Student: The binder, a nanobody, covers a helical face and a neighbouring loop on a reverse transcriptase-like protein from Nostocaceae.

The target sequence: MHYYSHPGFNHISSSQVTVYCYAISKKNPGWSIAATYNLDRKILATTRQYLGDVPKNIAEYHSIILGLKKSQELNFRNVMLCSNNLRVINQLQGFGEVDDLALMPLYHQVILLLSRFQFYKLEYRSWSEMKVMFSTILDMTEK

The starting nanobody: DVQLVESGGGLVQPGGSLRLSCAASESIFSDGLMAWYRQGPGEQRELVAVIQSSGITVYADSVKGRFTISRDNAKNMVYLLMSNLRPEDTAVYYCNRFQIGPWGQGTQVTVSS

Predicted complex (target, then binder):
Amino acid sequence: MHYYSHPGFNHISSSQVTVYCYAISKKNPGWSIAATYNLDRKILATTRQYLGDVPKNIAEYHSIILGLKKSQELNFRNVMLCSNNLRVINQLQGFGEVDDLALMPLYHQVILLLSRFQFYKLEYRSWSEMKVMFSTILDMTEK
Amino acid sequence: DVQLVESGGGLVQPGGSLRLSCAASESIFSDGLMAWYRQGPGEQRELVAVIQSSGITVYADSVKGRFTISRDNAKNMVYLLMSNLRPEDTAVYYCNRFQIGPWGQGTQVTVSS
Repeated sequence: MHYYSHPGFNHISSSQVTVYCYAISKKNPGWSIAATYNLDRKILATTRQYLGDVPKNIAEYHSIILGLKKSQELNFRNVMLCSNNLRVINQLQGFGEVDDLALMPLYHQVILLLSRFQFYKLEYRSWSEMKVMFSTILDMTEK
Repeated sequence: DVQLVESGGGLVQPGGSLRLSCAASESIFSDGLMAWYRQGPGEQRELVAVIQSSGITVYADSVKGRFTISRDNAKNMVYLLMSNLRPEDTAVYYCNRFQIGPWGQGTQVTVSS
């Protein structure tokens, strides 16, 4: 095939998931959360991890790791990652600085996880859009 | 149009070194992430290393500490310095944007005594 492949092309849709990744870092305890949806917008999985008191960017990277690991566990080859953190999106697209030493191992882990998919795409989503995808989970993650 | 040209492969003894080069068209080089991949005989293509436009690098565990990826953004060039080569590093090496795009012909690296 002589064409560029792009993440999310329709001809690969049968093996694609959308993963919404979010972190609660302003509360104690903090949580990383990922919700995995198929193309019919049916939820396939939710994953969460208690992190304690960590910076927001750390929690965001952990939420992405949760979502990618679940998508791989479910044997999906193509993933669309959605986040409301534009800085993290930019870093993973190869732009912007990863200047926190605590982030670097997480950045490495996400890049290696992404490399295991046939295609990936990173998309910004506003909080109002993300909130819909997490409503049940967010009710359960206080405390 | 030729979009990717890998070069610098060859036959080398275990413990030796090689430097691979990749000239990429502007359309391939456009994103922040460039990578080297390899495919051994009968194997799936696997990631070797990734480099961000800013110079941040990520390596597969199998090559960490032995290989160094670098890039020249002004010339749309990516490089892979391979040191302490082992027989299991024998493969065709390809460069590309991270994960997707048309593939070049690659450059063969053979590590054998």

How do we judge swaps?

Tutor: Each mutant is compared with the template, the best design so far. Structures and binding effects all come from prediction, not measurement. Numbering is sequential along each chain, with no antibody scheme, and swapped residues are always the binder's.

Student: Does alanine in place of both Val50 and Gly101 improve predicted binding?

Tutor: No, it makes it much worse. Val50 rests on the target's Ile111, while Gly101 only grazes the target. The mutant has no reliable pose. Alanine may be too short to reach Ile111, but either swap could be responsible.

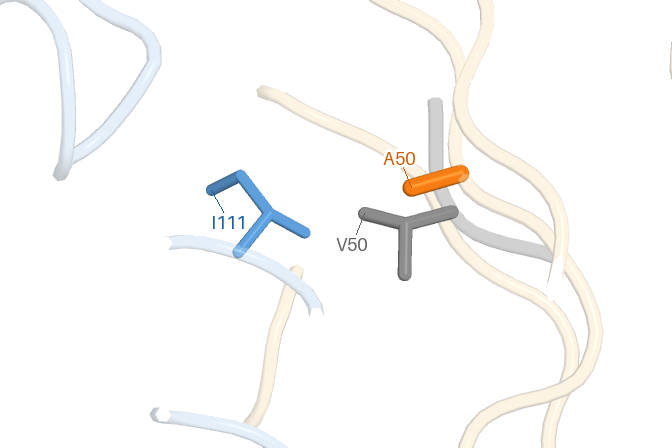
Alanine in place of Val50 near Ile111, with the old side chain gray, the new orange and target residues blue. In every panel, a dashed line is a polar contact in that particular model; the discussion ignores those that don't recur across predictions.

Student: Up, down or flat: threonine in place of Ile56, with serine in place of Pro102?

Tutor: Sharply down, in the model. Ile56 lies against the target's Val98, Met104 and Tyr107, whereas threonine keeps only Met104. Lost hydrophobic packing is a plausible cause, though position 102 also loses its faint contacts.

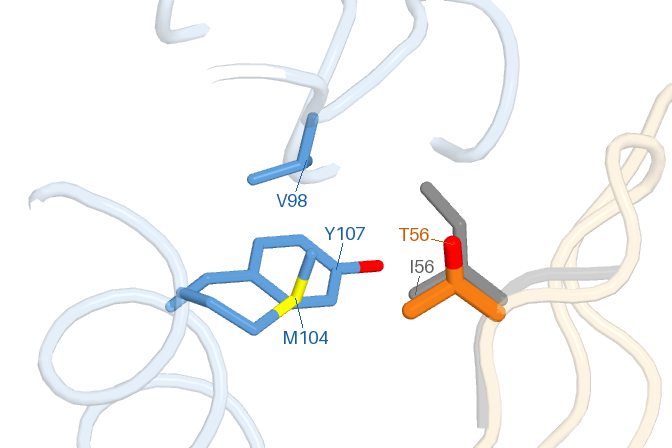
Threonine in place of Ile56, with the target's Val98, Met104 and Tyr107.

Student: Does histidine in place of Gln99 lose affinity?

Tutor: Yes, predicted affinity falls. Both residues hydrogen-bond to the target backbone at Leu114 and Phe117 and lean on Ser115 and Tyr120, so the contacts don't explain it.

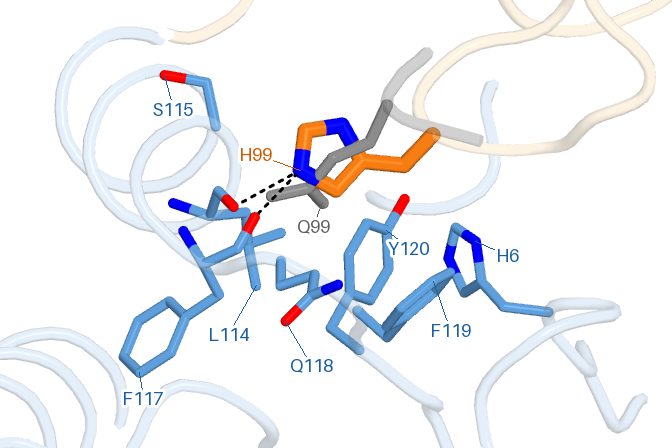
Histidine in place of Gln99, with the target's Leu114, Ser115, Phe117 and Tyr120.

Student: Does glutamate in place of Tyr59, with arginine in place of Gly101, improve binding?

Tutor: No, the prediction is far worse, with no trustworthy pose. The originals merely brush the target's Leu112 and Tyr4, respectively, so lost contacts explain little.

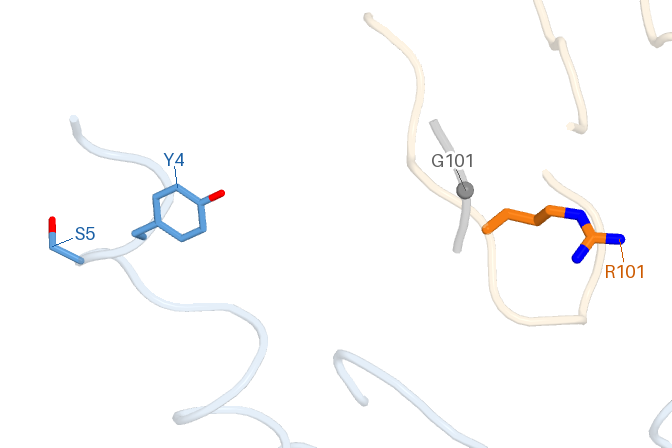
Arginine in place of Gly101, with the target's Tyr4 and Ser5.

Student: Which way does binding go with aspartate in place of Gln99 and asparagine in place of Pro102?

Tutor: Far down, the model suggests, and the pose becomes uncertain. Aspartate is shorter than glutamine and cannot donate hydrogen bonds to the target's backbone carbonyls. That may matter, though the asparagine could contribute.

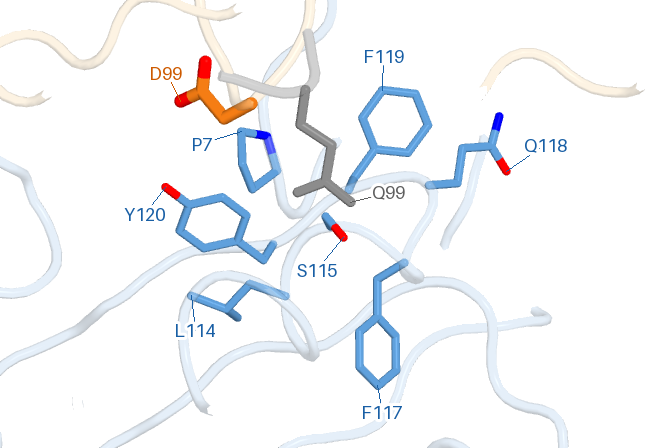
Aspartate in place of Gln99, overlaid on the template's pose, with the target's Leu114, Phe117 and Tyr120.

Student: Does serine in place of Ile56 cost affinity?

Tutor: Yes, a large loss is predicted from this swap alone, and no dependable pose remains. Small, polar serine probably cannot cover the target's greasy patch of Val98, Met104 and Tyr107.

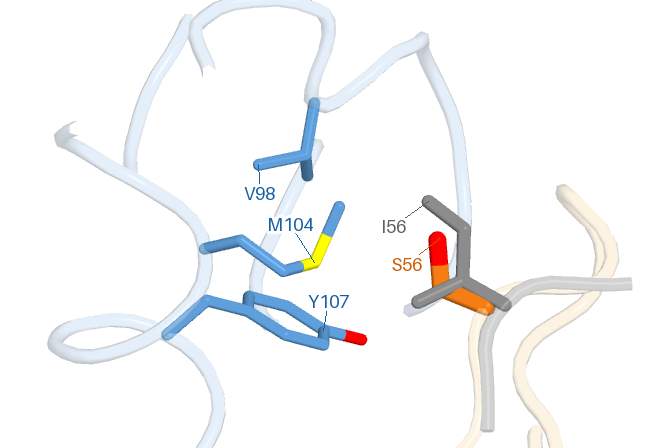
Serine in place of Ile56, overlaid on the template's pose, with the target's Val98, Met104 and Tyr107.

Student: Does aspartate in place of Leu33, with phenylalanine in place of Gly101, help?

Tutor: No, modelled binding is much worse, with no settled pose. Leu33 sits against the target's Gln93 and Gly94, where burying a charge could be costly. The phenylalanine also adds bulk, so the cause is unresolved.

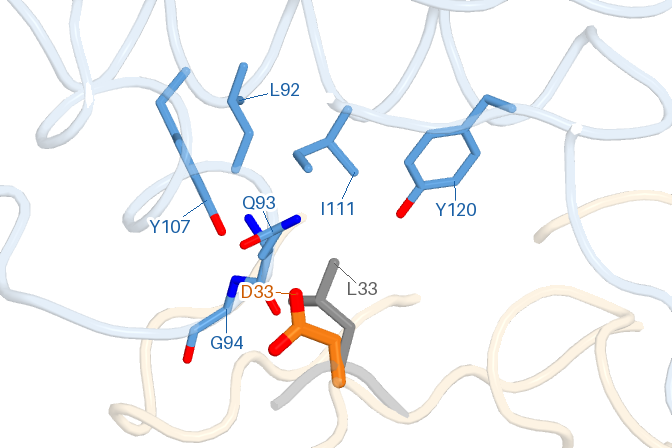
Aspartate in place of Leu33, overlaid on the template's pose, with the target's Gln93 and Gly94.

Student: Up, down or flat for valine in place of Ser53 and lysine in place of Phe98?

Tutor: Steeply down in the prediction, which cannot place the binder reliably. Valine lacks the hydroxyl that bonds to the target's Gly94 backbone. Lysine puts a charge where a ring meets the target's Ile111, Leu114, Ser115 and Tyr120. Either could hurt.

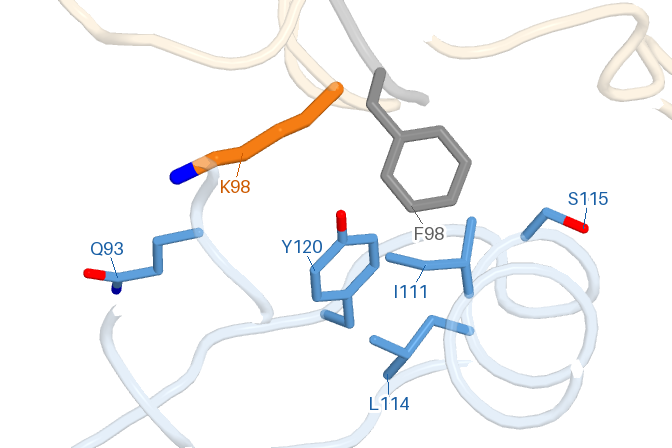
Lysine in place of Phe98, with the target's Ile111, Leu114, Ser115 and Tyr120.

Student: Is affinity lost with methionine in place of Gln52 and proline in place of Ile100?

Tutor: No, it is predicted to rise, and this mutant becomes the template. Gln52 hydrogen-bonds to the target backbone at Gln91, Gly94 and Gly96. Methionine trades those bonds for packing against Gly94, Phe95, Val98 and Tyr107, and the binder's Ser53 gains a backbone-to-backbone bond with Gly94. Position 100 goes from glancing contact to nothing steady. Nonpolar packing may explain the gain, though proline could help by stiffening its loop.

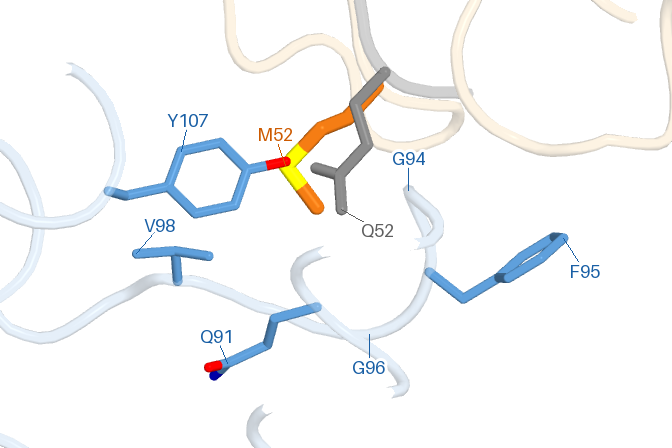
Methionine in place of Gln52, with the target's Gln91, Gly94, Phe95, Gly96, Val98 and Tyr107.

Student: Does aspartate in place of Val58, with leucine in place of Phe98, improve on that?

Tutor: No, expected binding is far worse, and the pose is unresolved. Val58 nestles among the target's Tyr107, His108, Ile111 and Leu112, an unlikely home for a charge. Leucine may also fill less space than the ring at 98.

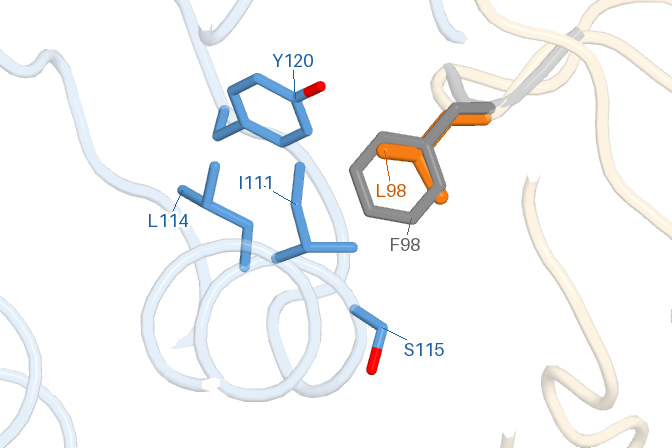
Leucine in place of Phe98, overlaid on the template's pose, with the target's Ile111, Leu114 and Tyr120.

Student: Up, down or flat with leucine in place of Asp31 and phenylalanine in place of Val50?

Tutor: Down a long way, by prediction, with no credible pose. Asp31 only skims the target's Phe95. A ring at 50 might crowd the target's Ile111, but that swap isn't isolated.

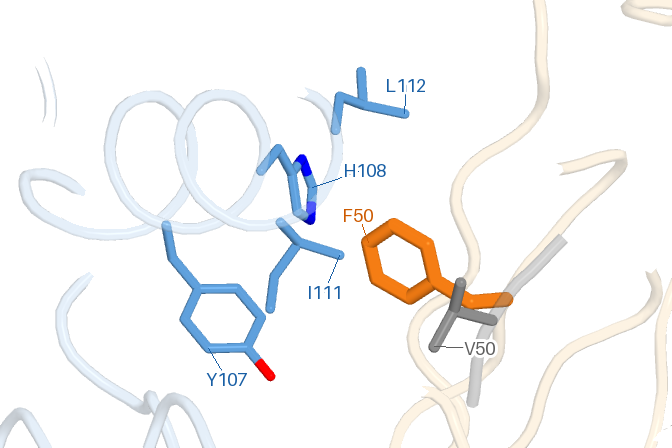
Phenylalanine in place of Val50, with the target's Tyr107, His108, Ile111 and Leu112.

Student: Does tyrosine in place of Ile56 lose affinity?

Tutor: No, it gains predicted affinity and is carried forward. In the current template, isoleucine touches the target's Val98 and Met104. Tyrosine keeps both and reaches Tyr107 too, so its broad ring probably covers the patch more fully.

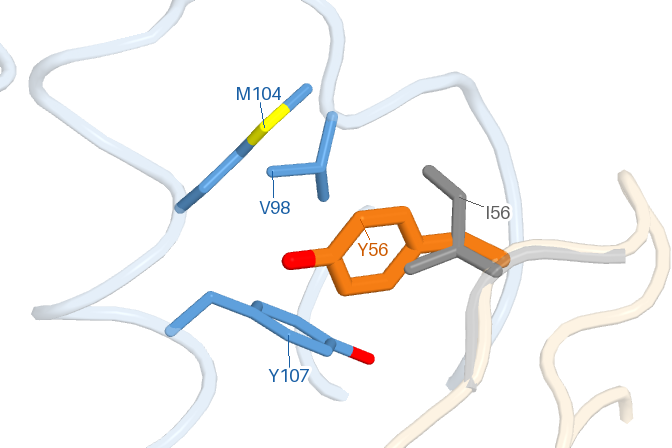
Tyrosine in place of Ile56, with the target's Val98, Met104 and Tyr107.

Student: Does tyrosine in place of Gly32, with phenylalanine in place of Ser53, improve binding?

Tutor: No, it is predicted to be much worse, with no clear pose. Gly32 grazes the target from Gln93 to Phe95, and Ser53 bonds to Gly94. Two added rings may be more than that space accommodates.

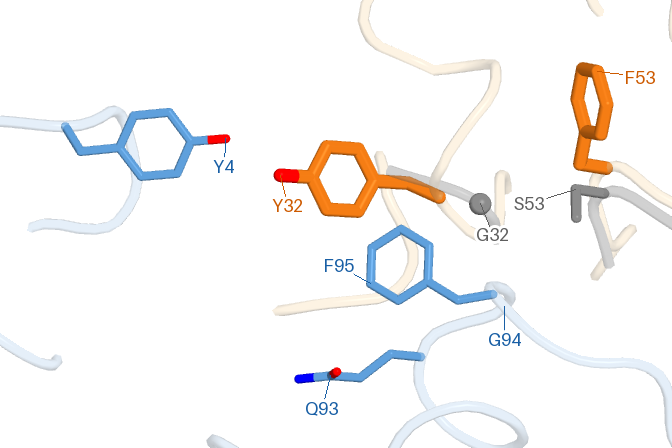
Tyrosine in place of Gly32 and phenylalanine in place of Ser53, with the target's Gln93, Gly94 and Phe95.

Student: Which way does aspartate in place of Leu33 go on its own?

Tutor: Far down in the model, again without a reliable pose. On this template, that swap alone suffices. Presumably a carboxylate cannot replace leucine's packing against the target's Gln93 and Gly94.

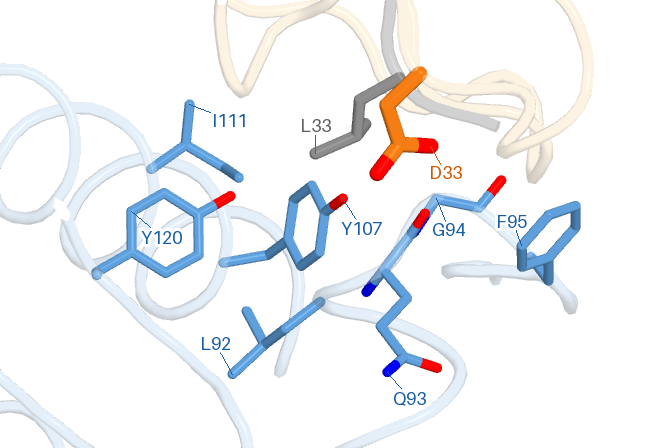
Aspartate in place of Leu33, overlaid on the template's pose, with the target's Gln93, Gly94 and Phe95.

Student: Do isoleucine in place of Leu33 and glycine in place of Tyr56 cost affinity?

Tutor: Yes, heavily, the model says, and the pose is uncertain. Glycine strips away the ring covering the target's Val98, Met104 and Tyr107, echoing the serine mutant. Isoleucine's different branching at 33 can't be judged separately.

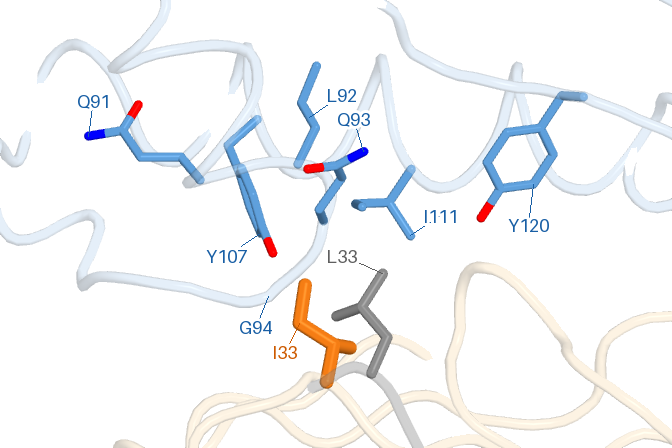
Isoleucine in place of Leu33, with the target's Gln93, Gly94 and Ile111.

Student: Does leucine in place of Met52 improve binding?

Tutor: No, predicted binding is far worse. Methionine touches the target's Gln91, Gly94, Val98 and Tyr107, while leucine keeps only Tyr107. The pose shifts, breaking the backbone-to-backbone bond from Ser53 to the target's Gly94, and parting Tyr56 from the target's Val98 and Val58 from its Tyr107. Hydrophobicity alone seems insufficient, and methionine's long, unbranched shape probably matters.

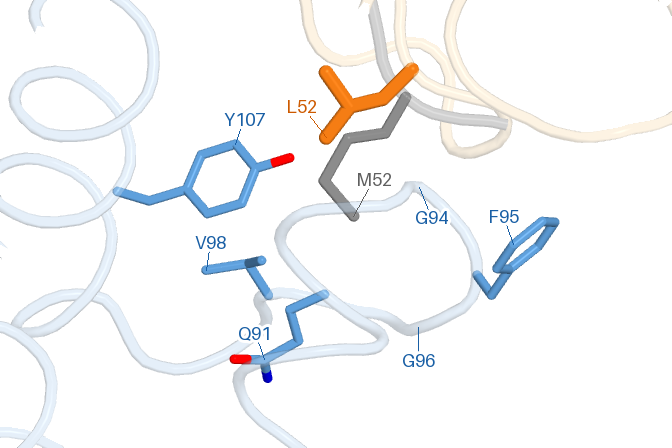
Leucine in place of Met52, with the target's Gln91, Gly94, Val98 and Tyr107.

Student: Up, down or flat for glycine in place of Ser30 and isoleucine in place of Pro100?

Tutor: Sharply down, as modelled, with no dependable pose. Ser30 only brushes the target's Phe95 and Pro100 has no lasting contact, so contacts offer little explanation. Both swaps might loosen the binder's loops.

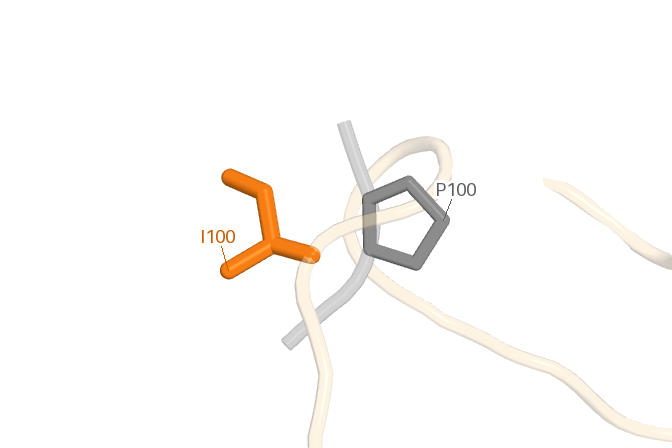
Isoleucine in place of Pro100, overlaid on the template's pose, with no target residue close enough to draw.

Student: Is affinity lost with glutamine in place of Ser53 and leucine in place of Pro102?

Tutor: No, the prediction improves, and both swaps are kept. Glutamine preserves the backbone-to-backbone bond with the target's Gly94 and the packing on Phe95, but loses serine's side-chain bond. Position 102 has no steady contact before or after. The contacts don't account for the gain, and neither swap can be credited alone.

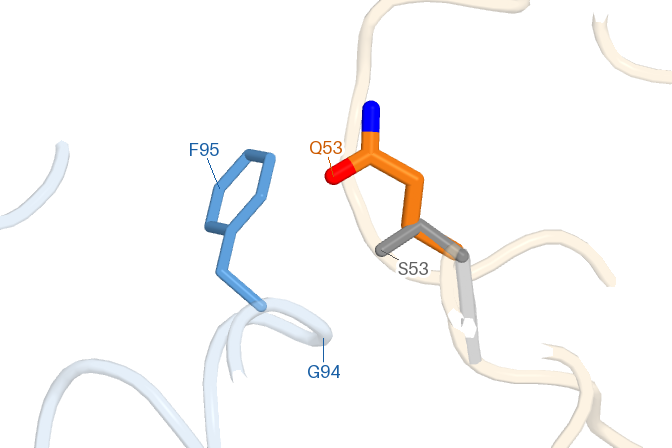
Glutamine in place of Ser53, with the target's Gly94 and Phe95.

Student: Which design comes out best?

Tutor: That last mutant, carrying Met52, Gln53, Tyr56, Pro100 and Leu102. It is predicted to bind far better than the start, with a confidently modelled interface.

Its sequence: DVQLVESGGGLVQPGGSLRLSCAASESIFSDGLMAWYRQGPGEQRELVAVIMQSGYTVYADSVKGRFTISRDNAKNMVYLLMSNLRPEDTAVYYCNRFQPGLWGQGTQVTVSS

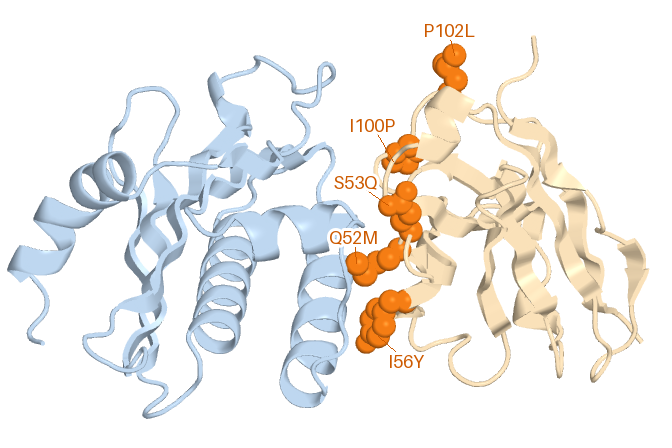
The final complex, target pale blue and binder pale orange, with side chains that differ from the start as orange spheres.

Student: So what does this target want from a binder?

Tutor: The predictions favor nonpolar packing, held by hydrogen bonds, with CDR2 central. The clearest preferences are flexible methionine at binder position 52, between the target's Gly94 loop and Tyr107, and a large side chain at 56. Tyrosine there covers the target's Val98, Met104 and Tyr107, and in the final design hydrogen-bonds to His108.

The binder's backbone at 53 and 57 bonds to the target's Gly94 and His108, respectively. Leu33 rests on the target's loop, and Gln99, preferred over histidine, ends up bonded to the backbone of the target's Tyr120. Val50, Val58 and Phe98 surround the target's Ile111 and look worth keeping, though they change only in paired swaps.

The predictions disfavor small residues at 56, leucine at 52 and aspartate at 33, and more tentatively, charges at 58 or 98.